# Side-chain requirements of a minibinder against a PIN domain-containing protein

The surface covered by the binder on its target, a PIN domain-containing protein, consisted of helices and an adjoining loop, with nonpolar side chains lying among charged ones. All structures and outcomes here were computed, with changes in binding reflecting how a structure prediction model rated each variant's interface.

Target sequence: MNIVLDTNVLVAGLLSPFGACGEIVRMVSSGELVLSFDARVLSEYNEVLRRQKFKFEEEKVAVLLEYIEYRGQTAASSPLINPLPDADDEPFLETAIASQTACLVTGNQNHFPAELCQGIKVFSPKKFLIFYKKQKRQKKYRMTKYSGR

Starting binder: RRRISGESVRRALRLIDRDFSPEQLLAALAEFVRYFRRRGNPNAADAERVLDRARERPRDIPRVRGTLFFLLVFGFPDEEFLERFLRRARRAR

A model of the two together, with the target as the first chain:
């Protein structure tokens, strides 16, 4: 499953590895989720993860960003038809639209009014995990039915 | 706080991604659980739950790999732990 990950979810996941955000980051690391991004999204990850207040080691941040870029998918984004309330949120939604199948996962779901998201599913971390588990149960049911086992 | 070489972490991540069997992934996560317990790290119980679930449900093995990746990068292992980890991976080949 492809997702676009708001920076706030990535940061929260690194600070709390076994919370909802941390579970999502671990699922990206396992390949269960494929991260989609553009150059602006990657640049924001790089800038925010290096902020002194988080106290992440620079070499570990470098390793993480190399892995994200190596394993993920680059999208060629276009500007939104209608702007979001916060222009800084636009790259995440634009990336999700460009990747065609991605969900957007954000800690600030209310920054993404549904009428402005052009059919992109936007989830909080907890709601995304519920959605993913339902999708996985439905996929398992179809596999069993088709295999006859 | 000991600084871990980024290259040693990259080596460990490549081994987890490419070379570890399911049994080796489980053993590696068990090492992290013991490491966390010895240090009183509050993540020990959560890491153990991931480990125990994957022992019961082999299809949850990818979650073990993702957890190990994350713990190697941000779980604050010291250099001695990482060297033991790498030594076990060489033995497993």
């Amino acid at each position: 499953m492809n997702i676009v990950l708001d920076t706030n979810v990535l940061v929260a996941g690194l600070l709390s590895p076994f919370g909802a955000c941390g579970e999502i980051v671990r699922m990206v690391s396992s390949g269960e989720l494929v991260l989609s991004f553009d150059a602006r999204v990657l640049s924001e990850y790089n800038e925010v993860l290096r902020r002194q207040k988080f106290k992440f080691e620079e070499e570990k941040v470098a390793v993480l960003l190399e892995y994200i870029e190596y394993r993920g998918q680059t999208a060629a984004s276009s500007p939104l038809i209608n702007p979001l309330p916060d222009a800084d949120d636009e790259p995440f939604l634009e990336t999700a639209i460009a990747s065609q199948t991605a969900c957007l996962v954000t800690g600030n779901q209310n920054h993404f009014p549904a009428e402005l998201c052009q059919g992109i599913k936007v989830f909080s971390p907890k709601k995304f995990l519920i959605f993913y588990k339902k999708q996985k149960r439905q996929k398992k049911y179809r596999m069993t039915k088709y295999s006859g086992r | 706080r000991r600084r871990i070489s980024g290259e040693s972490v990259r080596r460990a991540l490549r081994l987890i991604d490419r070379d570890f069997s399911p049994e080796q992934l489980l053993a590696a996560l068990a090492e992290f659980v013991r490491y966390f317990r010895r240090r009183g790290n509050p993540n020990a119980a959560d890491a153990e739950r991931v480990l125990d679930r994957a022992r019961e449900r082999p299809r949850d093995i990818p979650r073990v790999r993702g957890t190990l990746f994350f713990l190697l990068v941000f779980g604050f292992p010291d250099e001695e732990f990482l060297e033991r980890f790498l030594r076990r991976a060489r033995r497993a080949r």

Helix 4 of the 93-residue binder lay against target L14, R26, S29, K60, L64 and Y67. Helix 3 met target loop residue F18, and helix 1 formed salt bridges with target E59, E66 and R71. Each trial altered the parent sequence, meaning the best binder up to that point.

## 1. D46L/F69L

D46L/F69L gave a large predicted loss. Binder D46, in helix 3, had rested on target F18, and F69, in helix 4, on target S29, L64 and Y67. The variant could not be docked reliably, leaving the cause unresolved.

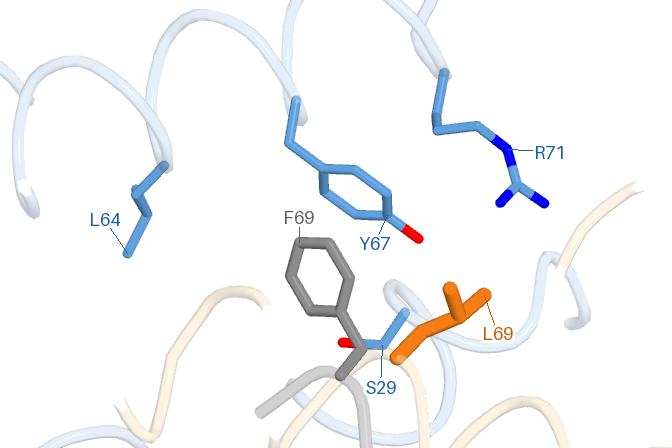
Binder F69L beside target S29, L64, Y67 and R71, with the old side chain gray, the new one orange and target residues blue. Only one of the repeated predictions is pictured each time, with dashes for its possible hydrogen bonds; the description keeps to bonds found in a majority of the models.

## 2. N43Y/L72I

N43Y/L72I was predicted to boost binding. In helix 3, asparagine had reached only target F18, whereas tyrosine also covered P17, plausibly because its broad ring suited both nonpolar rings. Binder position 72 made no lasting contact before or after. Elsewhere, binder R65 gained a hydrogen bond to the backbone of target S30, and binder F70 left target L14. Both substitutions entered the parent sequence.

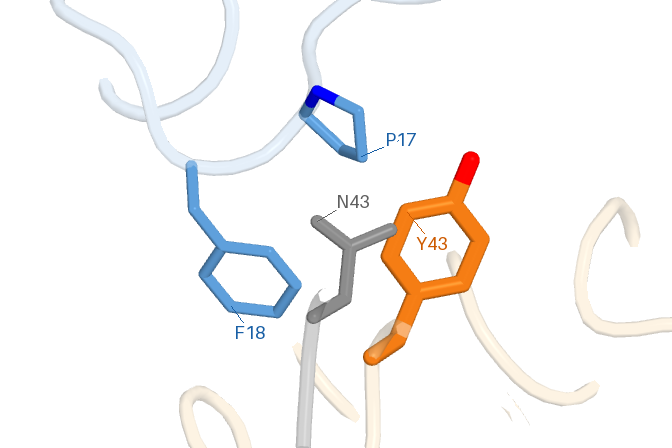
Binder N43Y with target P17 and F18.

## 3. D46G/P62L

D46G/P62L left predicted binding essentially unchanged and was not retained. Glycine gave up most of the contact with target F18, while leucine in helix 4 lay against target E32 as proline had. The aspartate side chain therefore seemed dispensable in this pairing.

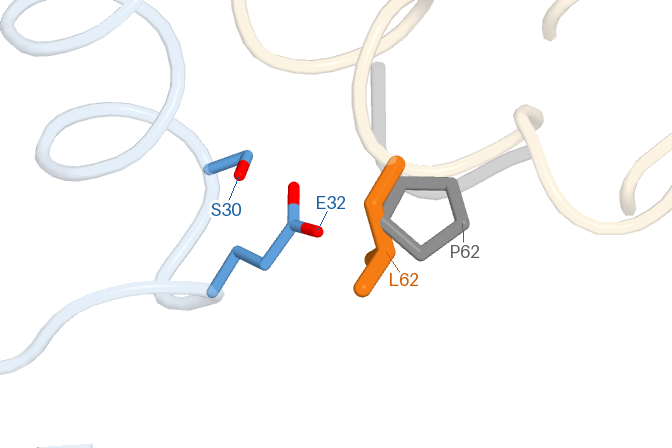
Binder P62L with target S30 and E32.

## 4. V50A/F70T

A large predicted loss followed V50A/F70T. Binder V50, in helix 3, had only grazed the target, but F70, in helix 4, had covered target P17 and R26. The small, polar threonine kept only P17, and binder contacts with target M27, S30 and E32 also weakened. Removing the ring was the likelier cause.

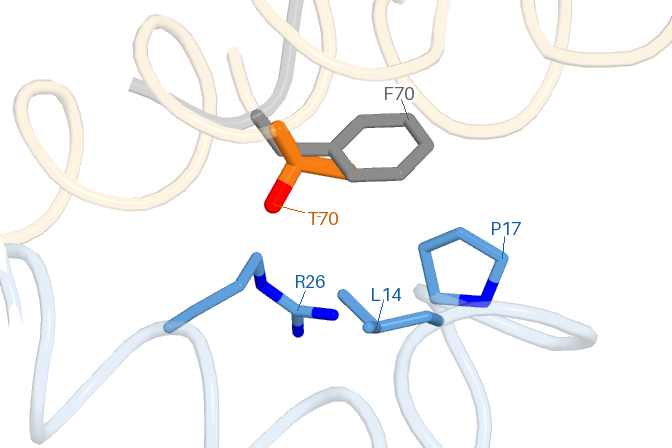
Binder F70T with target L14, P17 and R26.

## 5. Y43Q/F69L

Y43Q/F69L was expected to hurt binding severely. Glutamine still met target P17 and F18, but leucine held only target S29, losing L64 and Y67. Binder V73 also parted from target K60. Leucine may have been too short to span this patch.

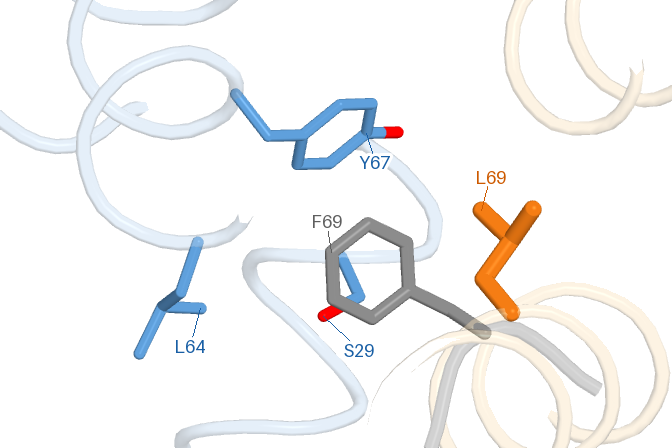
Binder F69L with target S29, L64 and Y67.

## 6. F69M/F74Y

F69M/F74Y was predicted to diminish binding sharply. In helix 4, methionine kept target S29 and Y67, and tyrosine kept target L14 and K60, but both lost L64. Binder R65 lost its hydrogen bond too. Neither a flexible chain nor an added hydroxyl appeared to preserve the fit around the target leucine.

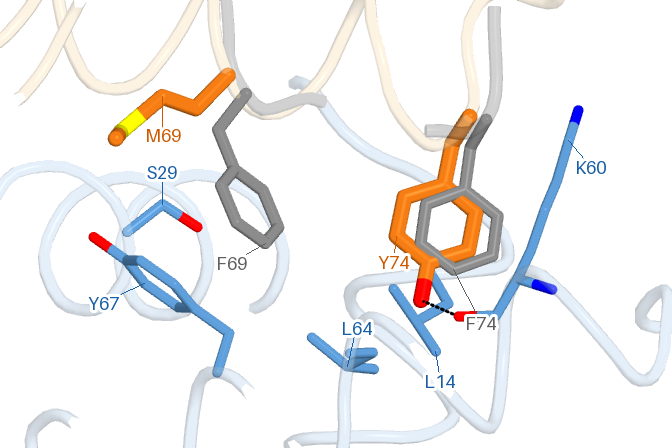
Binder F74Y and F69M with target L14, S29, K60, L64 and Y67.

## 7. R10K/Y43L

R10K/Y43L produced a predicted loss. Lysine in helix 1 preserved the salt bridge to target E66 but not the packing against V63, and leucine kept target F18 but not P17. Both positions thus lost nonpolar contact, which a new contact between binder F76 and target E57 apparently did not offset.

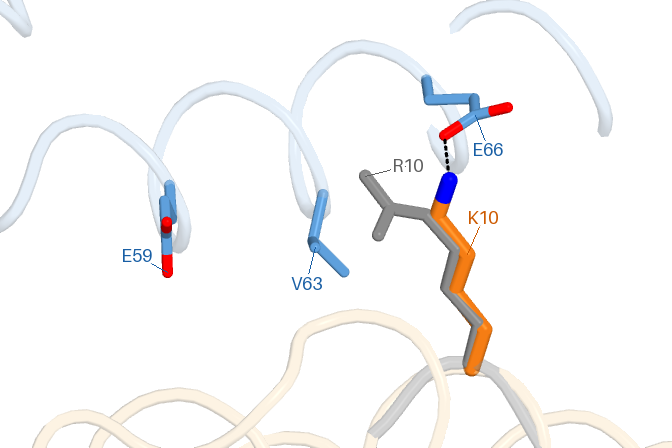
Binder R10K with target E59, V63 and E66.

## 8. R10F/R59K

R10F/R59K was expected to hurt binding. Phenylalanine lay against target E66 and Y67, but gave up V63 and could not form a salt bridge. In a binder loop, lysine merely brushed target K136, where arginine had sat near both K136 and K140. The lost charge pair was the more plausible cause.

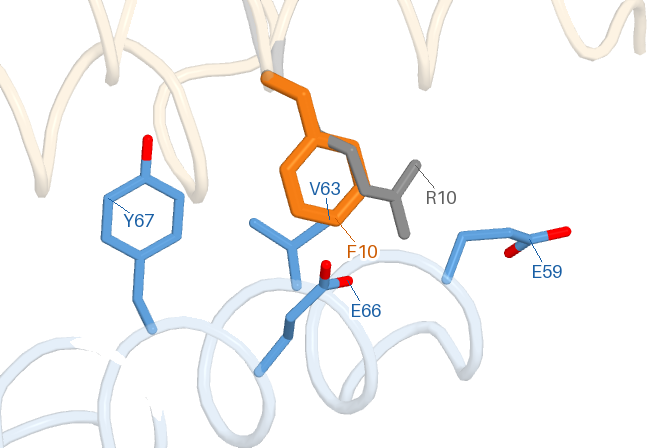
Binder R10F with target E59, V63, E66 and Y67.

## 9. R3N/D46Y

R3N/D46Y brought a large predicted loss, with no dependable binding arrangement. Binder R3, in helix 1, had hardly reached target E59. Suspicion therefore fell on tyrosine, which may have crowded target F18.

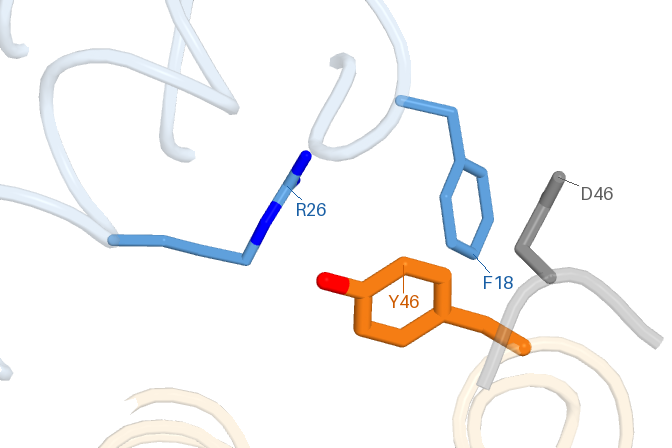
Binder D46Y with target F18 and R26.

## 10. L13K/D46V

For L13K/D46V the predicted loss was large, and the binder's placement uncertain. Lysine put a charge in helix 1 where leucine had skimmed target V63. Valine, like leucine and tyrosine earlier, made position 46 more hydrophobic beside target F18, and its branching could also have strained helix 3.

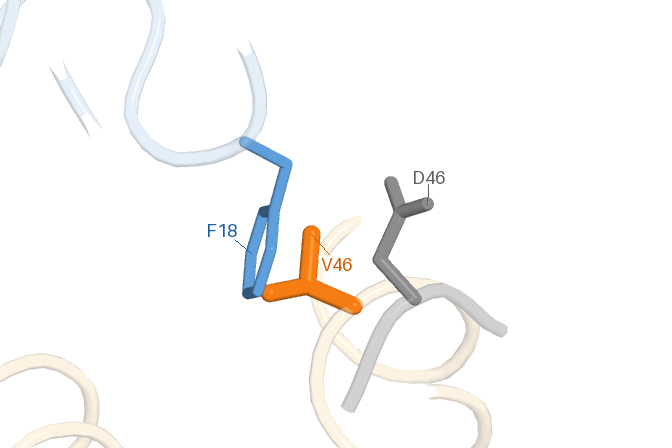
Binder D46V with target F18, the variant superimposed on the earlier design's pose.

## 11. R59E/F76I

R59E/F76I made no appreciable difference to predicted binding and was set aside. Glutamate removed a positive charge near target K136 and K140 but paired with neither. In another binder loop, isoleucine only grazed target K60, on which F76 had rested, and binder R65 lost its hydrogen bond. Small effects may have cancelled.

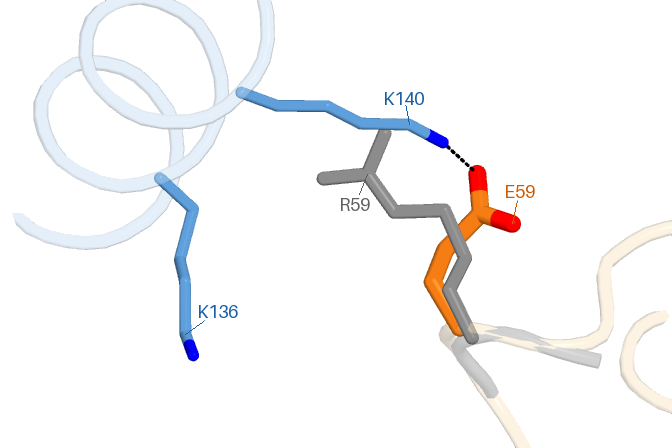
Binder R59E with target K136 and K140.

## 12. R3K/F69L

R3K/F69L was predicted to diminish binding greatly. Lysine lost only a marginal contact with target E59. Leucine retained target S29 and Y67 but again missed L64, although binder F70 regained target L14. With so mild a partner substitution, this was the clearest suggestion that position 69 needed its ring.

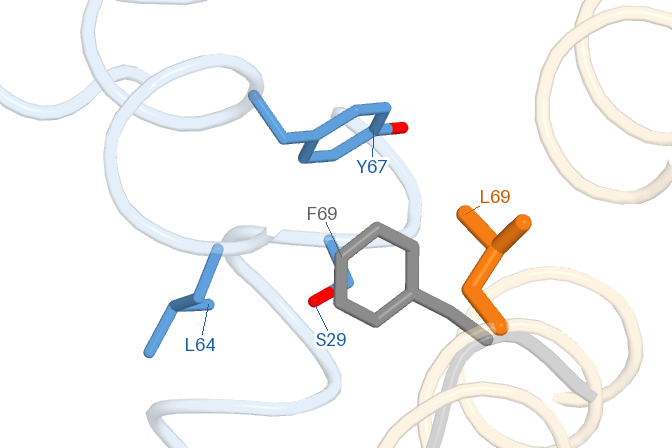
Binder F69L with target S29, L64 and Y67.

## 13. P62L/F76P

P62L/F76P yielded a predicted gain. Leucine stayed against target E32 and hydrogen-bonded through its backbone to target S30; unlike proline, it has an amide hydrogen to donate. P76 remained on target K60, although binder V73 lost its backbone hydrogen bond to that residue. P62L had brought no gain alongside D46G, so credit could not be assigned. Both substitutions were carried forward.

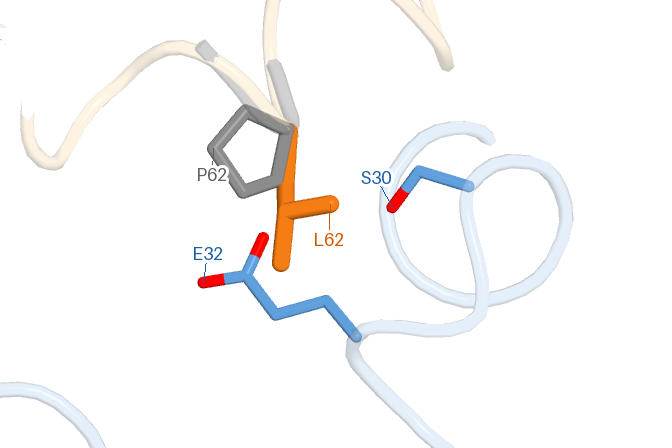
Binder P62L with target S30 and E32.

## 14. R59Y/T67E

R59Y/T67E was expected to hurt binding badly. Tyrosine just reached target Y146. In helix 4, threonine had touched target F18 and hydrogen-bonded to R26, whereas glutamate left F18 and formed a salt bridge with R26, as did binder D46. The binder shifted, losing contacts with target M27, S30 and V63, which suggested that the new charge pairs cost it the wider fit.

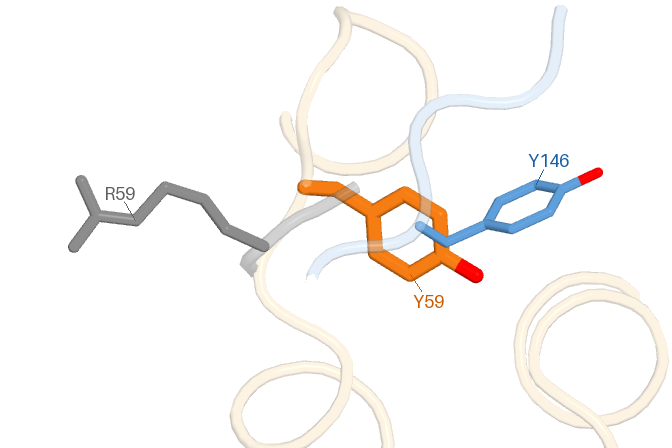
Binder R59Y with target Y146, the old binder superimposed on the new pose.

## 15. Y43P/V73K

Y43P/V73K caused a large predicted loss and left no credible docked structure. Proline removed the ring covering target P17 and F18 and could have distorted helix 3. Lysine placed a positive charge in helix 4 where valine had packed against target K60 and V63. Either could have sufficed.

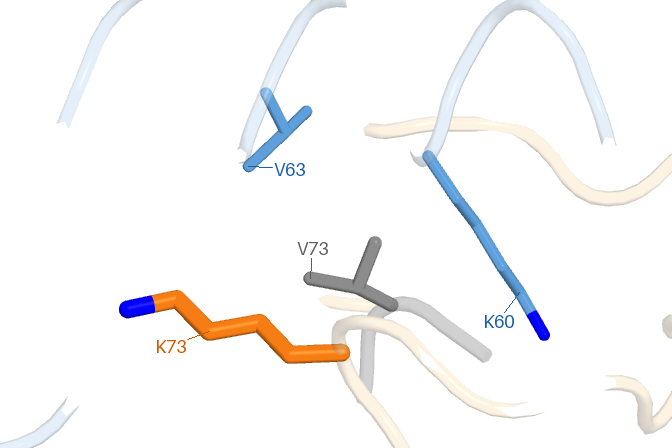
Binder V73K with target K60 and V63.

## 16. D17L/L26K

D17L/L26K was expected to help binding. In helix 1, leucine exchanged a hydrogen bond to target Y67 and a salt bridge to R71 for packing against Y67. Burying that ring may have been worth more than the polar pairings. Binder position 26, in helix 2, stayed clear of the target. Binder R10 gained contact with target V63, while L62 lost its hydrogen bond. The pair joined the parent sequence.

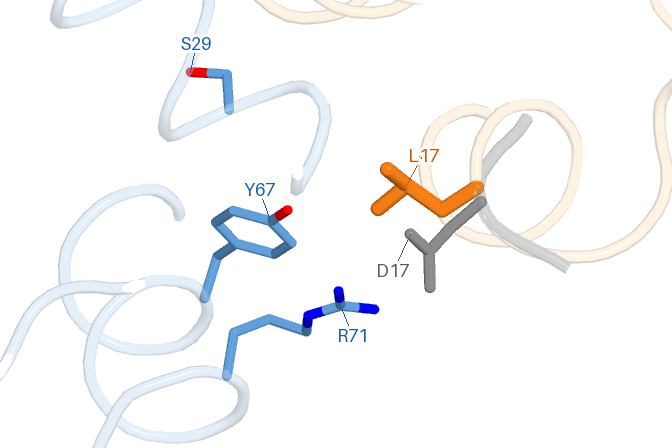
Binder D17L with target S29, Y67 and R71.

## 17. D46G/F70V

D46G/F70V resulted in a predicted loss. Glycine again barely met target F18, while valine kept target P17 and R26. Binder R65 lost its packing on target S30, though binder T67 and F74 gained contacts with target R26 and F56, respectively. The contacts explained little, but the earlier tolerance of D46G pointed to the smaller side chain at position 70.

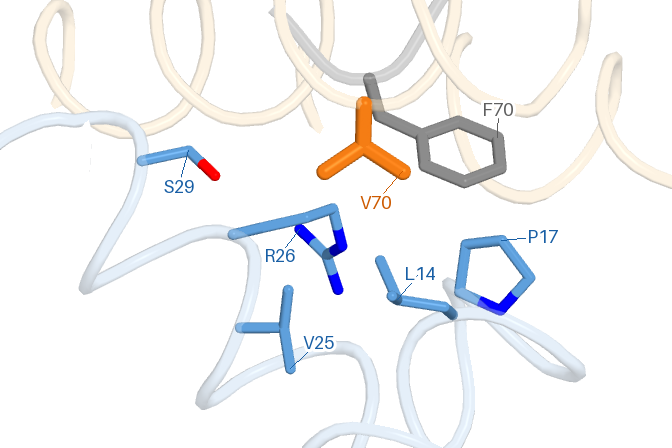
Binder F70V with target L14, P17, V25, R26 and S29.

## 18. F69I/F74D

F69I/F74D was predicted to diminish binding drastically, and no reliable complex emerged. It removed both binder rings bordering target L64, and aspartate brought a charge to the nonpolar patch of target L14 and L64, where it was probably costly to bury.

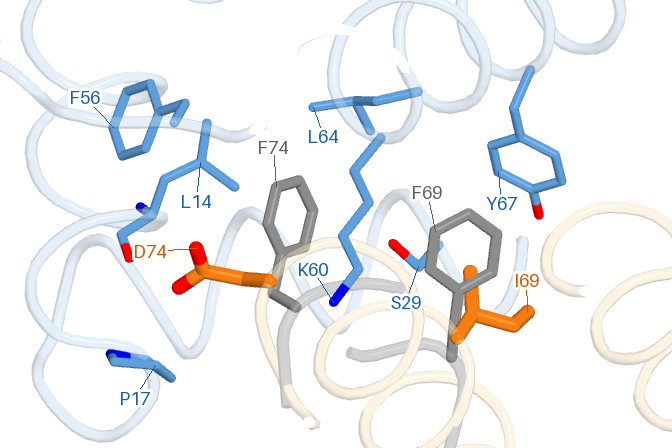
Binder F74D and F69I with target L14, P17, S29, F56, K60, L64 and Y67.

## The resulting binder and the target's preferences

The best design came from trial 16 and carried D17L/L26K/N43Y/P62L/L72I/F76P. Its interface was modelled with confidence and represented a large predicted gain over the start.

Final binder: RRRISGESVRRALRLILRDFSPEQLKAALAEFVRYFRRRGNPYAADAERVLDRARERPRDILRVRGTLFFLIVFGPPDEEFLERFLRRARRAR

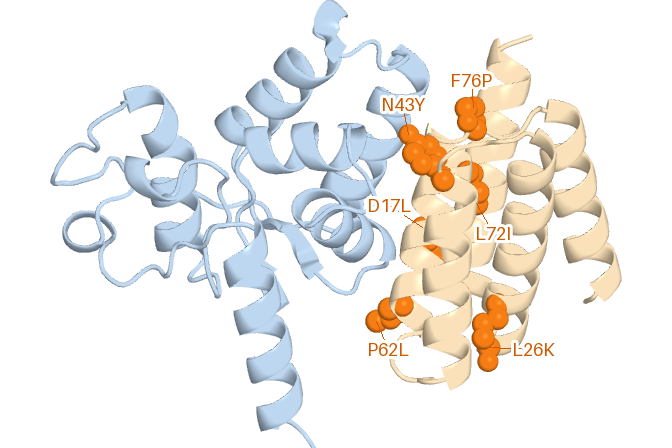
The final complex, with the target pale blue, the binder pale orange and side chains that differ from the start shown as orange spheres.

Because substitutions came in pairs, preferences at single positions remained inferences. The predictions favored three phenylalanines on binder helix 4: F69 against target S29, L64 and Y67, F70 against target P17 and R26, and F74 against target L14, K60 and L64. Around these, they favored binder Y43 over target P17 and F18, L17 on target Y67, and R10 for both its charge at target E66 and its packing on V63. Binder R63, never varied, supplied salt bridges to target E23 and E32. Binder positions 59, 62 and 76 appeared more permissive.

The predictions disfavored replacing any of the three phenylalanines, placing hydrophobic side chains at binder position 46, introducing proline at 43, and exchanging the small, neutral T67 or V73 for charged residues.